Q: What is the target, and where does the binder sit on it?

A: It is phage baseplate assembly protein V from Paenibacillaceae. The site is a largely hydrophobic surface formed by an N-terminal helix, several strands and neighboring loops. All structures and outcomes here come from computation, not from experiment.

Q: The target sequence is: MSVIENLIRKGLVSSVDAKKHTVRVVFEDKDNLVSGDLPVIVPYSTKAKAYRLPEVSESALCVFLGNGIQNGFCLGSYYTDEDAPPVSNKDQIGTWFEDGSYVYFDKTSKTLHVKAAGNVRIEGDLTVTGSITSESLQTKSIMTDSITRAGEAL

The starting minibinder, 66 residues long, is: HNKDGKMTKEEVLKEIEKEAENFRPQLQPKIRRAGTIAANYLFEELGYEDGDEVLEIIKERLKQFQ

Computed backbone of the complex, before any changes:
Amino acid sequence: MSVIENLIRKGLVSSVDAKKHTVRVVFEDKDNLVSGDLPVIVPYSTKAKAYRLPEVSESALCVFLGNGIQNGFCLGSYYTDEDAPPVSNKDQIGTWFEDGSYVYFDKTSKTLHVKAAGNVRIEGDLTVTGSITSESLQTKSIMTDSITRAGEAL
Amino acid sequence: HNKDGKMTKEEVLKEIEKEAENFRPQLQPKIRRAGTIAANYLFEELGYEDGDEVLEIIKERLKQFQ
């Protein structure tokens, strides 16, 4: 195989190694040959760490620097017709999850949207400069200057 | 360009930046990264001296993402 031929390739993730955070990639245009273990490029890896394992069948952009398709890097993924963007809105930035959960900022409304199909867990103190609206509150204690019920003092 | 009228590595890298603009916005950072890694490899490890040839090789490989 020519070094040139393998220099830059697109493929599909065929397997994932969670311990090493590597992938193997299959190239359908190359008789379904499978790469060696490829490290996945991340935004940051030292002290602060970006963590998300690729999925099997996810599109992968790869580079190979000699030795065929055994050694190289997976530079990440991209949207396709099969794996479309979650939104078509340049003013939204965030992460959308398979179960319908999301965290995103909307630049137009200047709003942080959080939806958890399960729970939102916060460890640490919470300070809110505005109001809190909820259907119910369960807490061990409350310290406040006043309490009203339906606008009336208790 | 160098004395032979061929693009330098620095000029090839600038052309790769321009070429990335022809791709969907979501891909542009990855195209720049892949192109830069490939160009450095061709010039520094494989000893290519003809920047016009290097650019053509890289652009051909990048077509699969258009």

How do they meet?

A: The binder's second helix runs across the site, from target Tyr78 and Tyr79 past Leu75 to Leu65 and Leu7. Its third helix lies along the target stretch from Ile4 to Lys10.

Q: The first trial is Tyr41→His + Ile57→Phe. How does it fare?

A: It is predicted to bind more weakly than the start. Binder Tyr41, in helix 2, originally rests against target Leu65, and Ile57, in helix 3, against target Ile4. A smaller polar ring and a bulkier aromatic one may fit these aliphatic partners less well, but the variant has no reliable pose to show it.

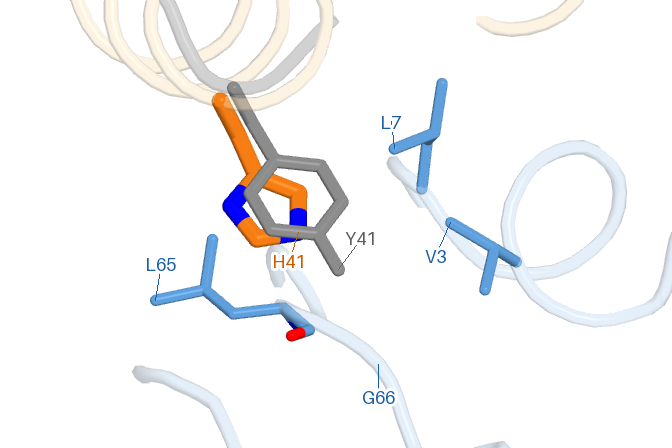
Tyr41→His near target Leu7 and Leu65, with the old side chain gray, the new one orange and target residues blue. Here and below, any dashes link polar atoms that lie close in one sampled model; the description keeps to bonds found in a majority of the models.

Q: What about Ala34→Asn + Leu62→Thr?

A: Computed binding goes down sharply. Binder Ala34 and Leu62 close on target Ile8 from helices 2 and 3. The new contacts are uncertain, though polar groups are plausibly costly to bury against an isoleucine.

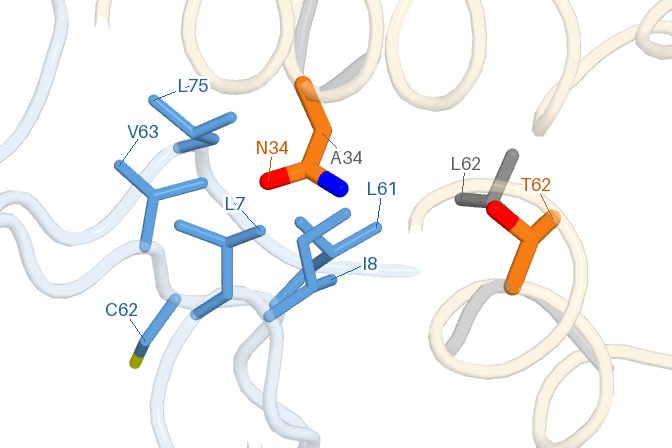
Ala34→Asn + Leu62→Thr, laid onto the earlier pose near target Leu7, Ile8 and Val63.

Q: And Gln26→His + Lys30→Leu?

A: This is a predicted gain, and it becomes the best design so far. In helix 2, His26 keeps glutamine's contacts with target Tyr78 and Tyr79, including the hydrogen bond to the Tyr79 backbone. Leu30 touches target Leu75 and Gly76, as lysine does, and adds Leu61, while binder Ile37 now reaches target Leu75. Extra hydrophobic contact may help, but neither substitution can be credited alone.

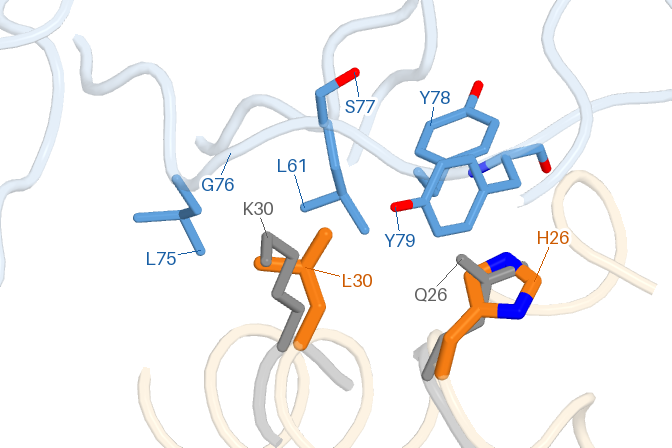
Gln26→His + Lys30→Leu with target Leu61, Leu75, Tyr78 and Tyr79.

Q: Starting from that design, what does Arg24→Tyr + Leu30→Tyr do?

A: It is expected to reduce affinity greatly. Binder Arg24, in a loop, donates a hydrogen bond to the backbone of target Tyr79. Tyrosine may lose that bond, and a ring at position 30 may crowd target Leu61 and Leu75, although the variant cannot be placed with confidence.

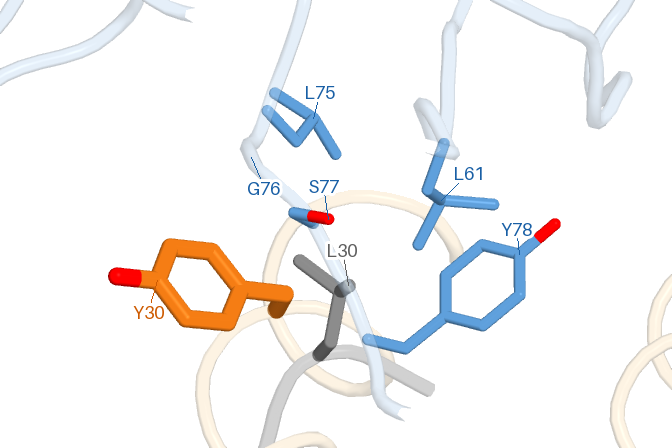
Leu30→Tyr beside target Leu61, Leu75 and Gly76.

Q: How does His26→Ala + Arg61→Gln compare?

A: It is far inferior by the score, with no dependable pose. Alanine lacks the ring that meets target Tyr78 and Tyr79. Binder Arg61, in helix 3, hydrogen-bonds to the backbone of target Glu5 and Ile8, which the shorter, neutral glutamine may be unable to bridge.

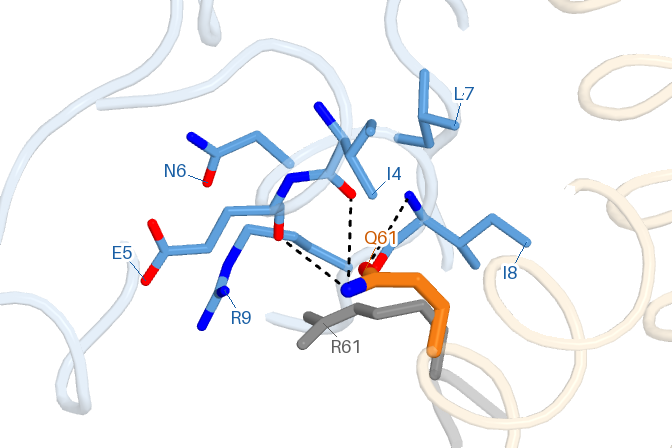
Arg61→Gln near target Glu5, Ile8 and Arg9.

Q: What comes of Tyr48→Ala + Leu62→Met?

A: A large predicted loss. The binder's loop residue Tyr48 only grazes target Ile4, while Leu62 sits against target Ile8. Those contacts hardly explain so large a drop, and the new arrangement is unresolved.

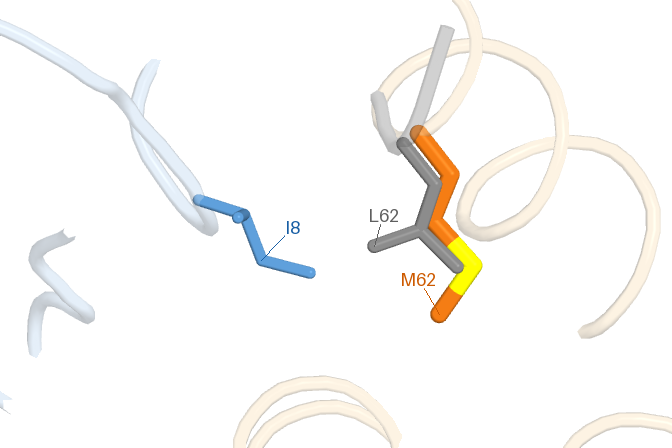
Leu62→Met next to target Ile8.

Q: And Leu30→Ile + Ile58→Asn?

A: The variant is predicted to bind much more weakly, and its position is uncertain. Isoleucine branches closer to the backbone and may fit target Leu61 and Leu75 differently. Binder Ile58 makes only slight contact with target Ile8, so asparagine might instead act by unsettling helix 3.

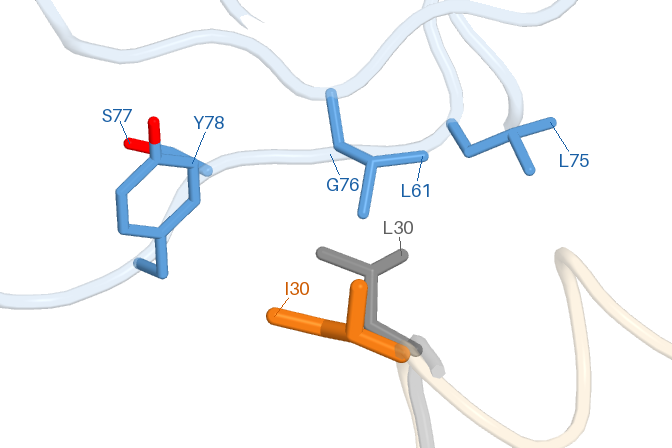
Leu30→Ile, laid onto the earlier pose beside target Leu61, Leu75 and Gly76.

Q: What happens with Tyr41→Leu + Arg61→Lys?

A: Computed binding falls steeply. In the best design so far, Tyr41 both touches target Leu65 and hydrogen-bonds to its backbone. Leucine's side chain cannot make that bond, and lysine keeps the charge of Arg61 without its forked set of donors. Either could matter, but no trustworthy pose emerges.

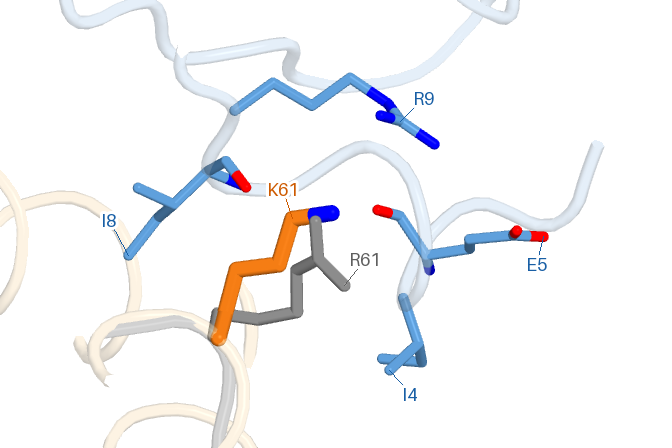
Arg61→Lys, laid onto the earlier pose near target Glu5, Ile8 and Arg9.

Q: What about Tyr41→Arg alone?

A: Predicted affinity is about unchanged, and the substitution is not kept. Arg41 lies against target Leu65 and Gly66 and hydrogen-bonds to the backbone of Phe64 and Gly66. Meanwhile, binder Ile37 loses target Leu65 and binder Ala38 loses target Leu7, so gains and losses may cancel.

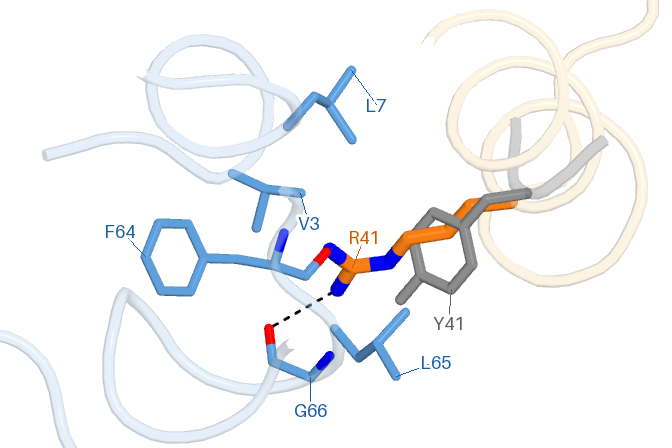
Tyr41→Arg with target Phe64, Leu65 and Gly66.

Q: How does Ile37→Met fare?

A: It is expected to enhance affinity and is carried forward. Isoleucine at this helix 2 position touches target Leu65 and Leu75, whereas methionine reaches Val63, Phe73 and Leu75. Its longer, flexible chain seems to suit these hydrophobic strand residues, even though binder Tyr41 loses its hydrogen bond.

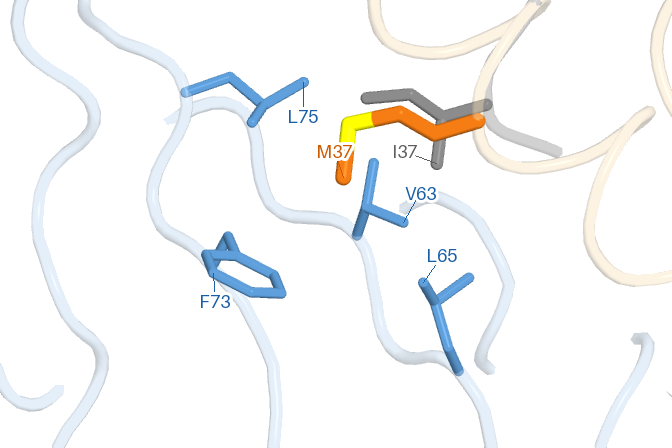
Ile37→Met among target Val63, Leu65, Phe73 and Leu75.

Q: What does Leu42→Phe + Arg61→Asn do?

A: It brings a large predicted loss, with no reliable structure. Phenylalanine may be too bulky where binder Leu42, in helix 2, meets target Leu7. Asparagine is probably too short to reproduce arginine's bonds to the target backbone.

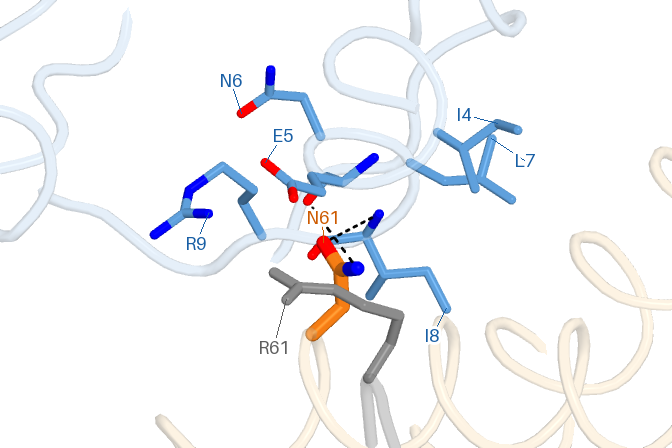
Arg61→Asn near target Glu5, Ile8 and Arg9.

Q: And Tyr41→Arg, now with Met37 present?

A: This time computed binding goes far down. Tyrosine touches target Leu65, while arginine touches Leu65 and Gly66 and bonds to the backbone of Phe64 and Leu65. These contacts do not explain the drop. Position 37 is one helical turn away, so what position 41 tolerates may depend on that neighbor.

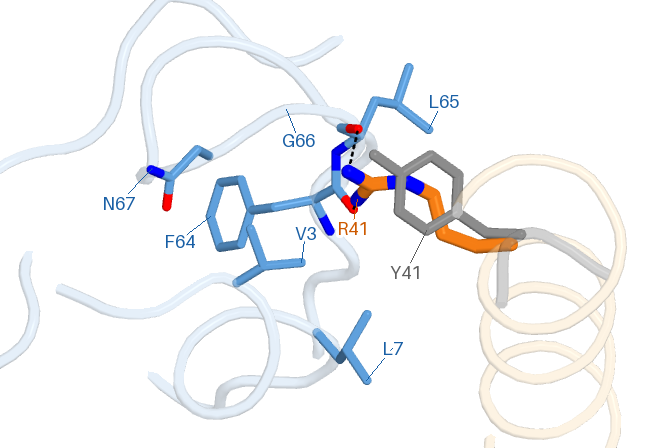
Tyr41→Arg beside target Phe64, Leu65, Gly66 and Asn67.

Q: What is the effect of Gln64→Asp?

A: It is inferior by the score. Binder Gln64, in helix 3, uses its side chain to hydrogen-bond to the backbone of target Ile8 and Lys10. Aspartate keeps the main-chain bond and contact with Lys10 but loses those side-chain bonds, and puts a negative charge near target Asp29. Both effects probably hurt, although binder Phe65 takes over the contact with target Arg9.

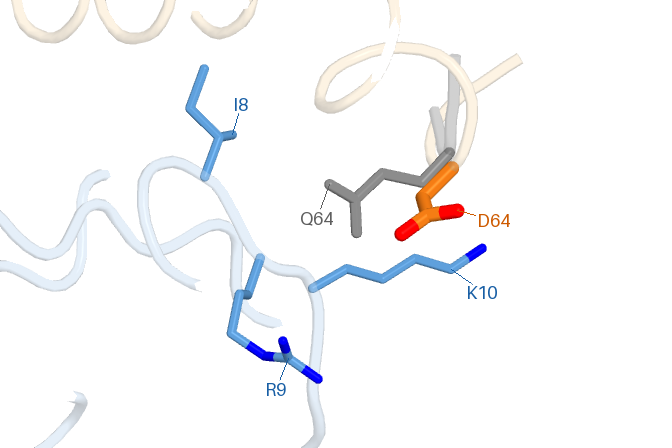
Gln64→Asp with target Ile8, Arg9 and Lys10.

Q: What about Leu30→Lys + Arg33→Leu?

A: This variant is predicted to bind more tightly and becomes the best design so far. The restored Lys30 keeps target Leu75 and Gly76 but gives up leucine's contact with Ser77. Leu33, also in helix 2, meets target Leu75 as arginine does. A nonpolar partner may suit Leu75 better, but the trial does not separate the two substitutions.

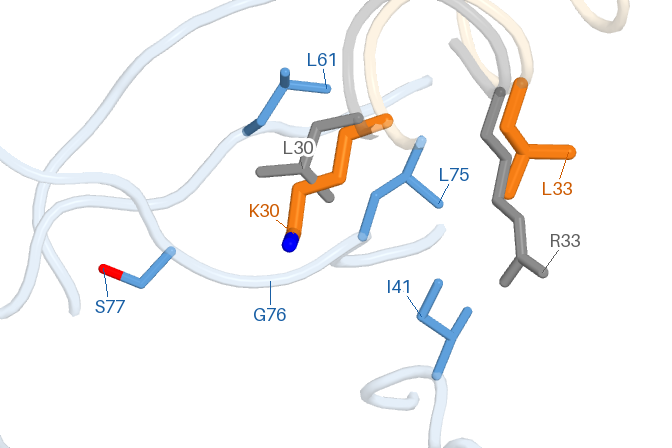
Leu30→Lys + Arg33→Leu near target Ile41, Leu75, Gly76 and Ser77.

Q: How does Leu33→Ala + Leu62→Arg turn out?

A: It is expected to reduce affinity substantially, and its contacts cannot be assigned. Alanine would cover less of target Leu75, and arginine would bring a charge to where binder Leu62 meets target Ile8.

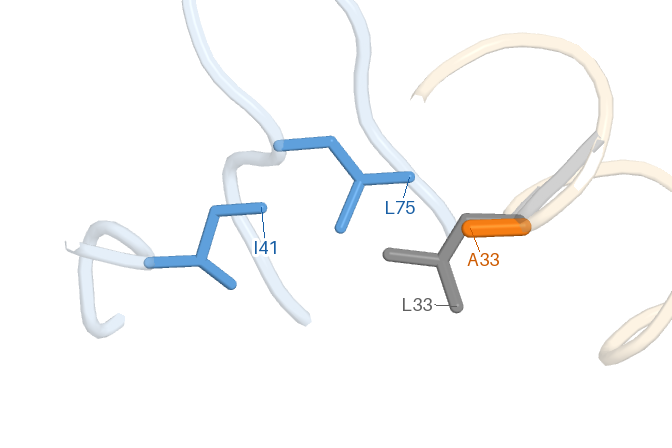
Leu33→Ala, laid onto the earlier pose near target Ile41 and Leu75.

Q: And Pro29→Asp?

A: Computed binding stays about level, so proline remains. Neither residue makes steady contact with the target from this spot in helix 2, which probably explains the indifference.

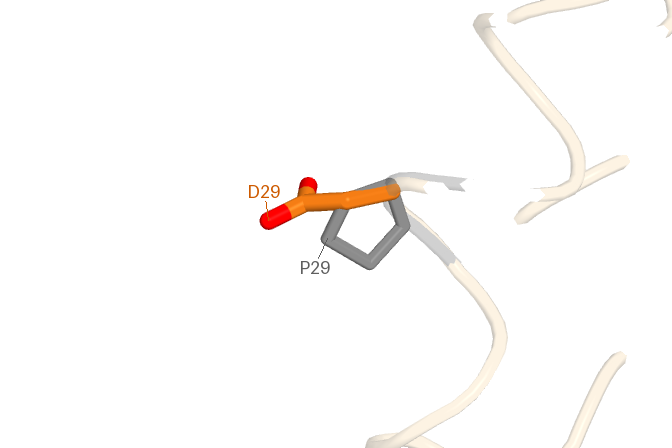
Pro29→Asp, with no target residue close enough to be drawn.

Q: Which design is best overall?

A: The one carrying Gln26→His + Arg33→Leu + Ile37→Met, with Lys30 as at the start. It is far superior to the starting design by the score, and its interface is predicted with confidence.

Its sequence is: HNKDGKMTKEEVLKEIEKEAENFRPHLQPKIRLAGTMAANYLFEELGYEDGDEVLEIIKERLKQFQ

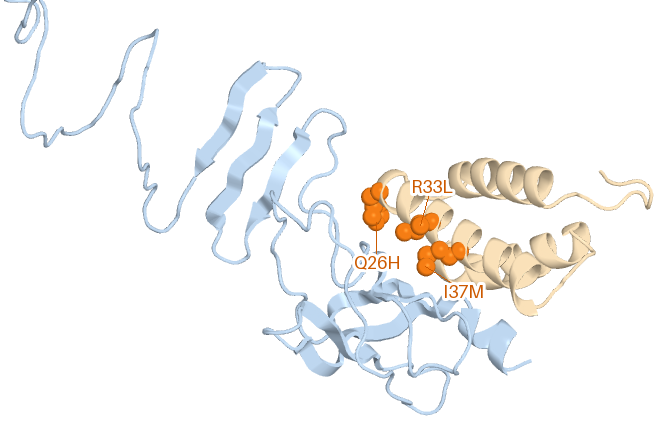
The final complex, with the target pale blue, the binder pale orange and side chains that differ from the start as orange spheres.

Q: So what does this target want from a binder?

A: The predictions favor a hydrophobic center bordered by hydrogen bonds to the target backbone. The clearest single gain is a flexible methionine at binder position 37, against target Val63, Phe73 and Leu75. Binder Lys30 and Leu33 also cover target Leu75, while Ala34, Ala38, Leu62 and Phe65 give target Ile8 nonpolar surroundings. At the edges, the favored binder residues are His26 by the target's tyrosines, Tyr41 by target Leu65, and Arg61 and Gln64 as long hydrogen-bonding side chains.

The predictions disfavor aspartate at binder position 64, and arginine at 41 alongside Met37. They also argue against replacing Arg61 or Leu62, or placing polar groups against the side chain of target Ile8, though that evidence comes only from paired substitutions.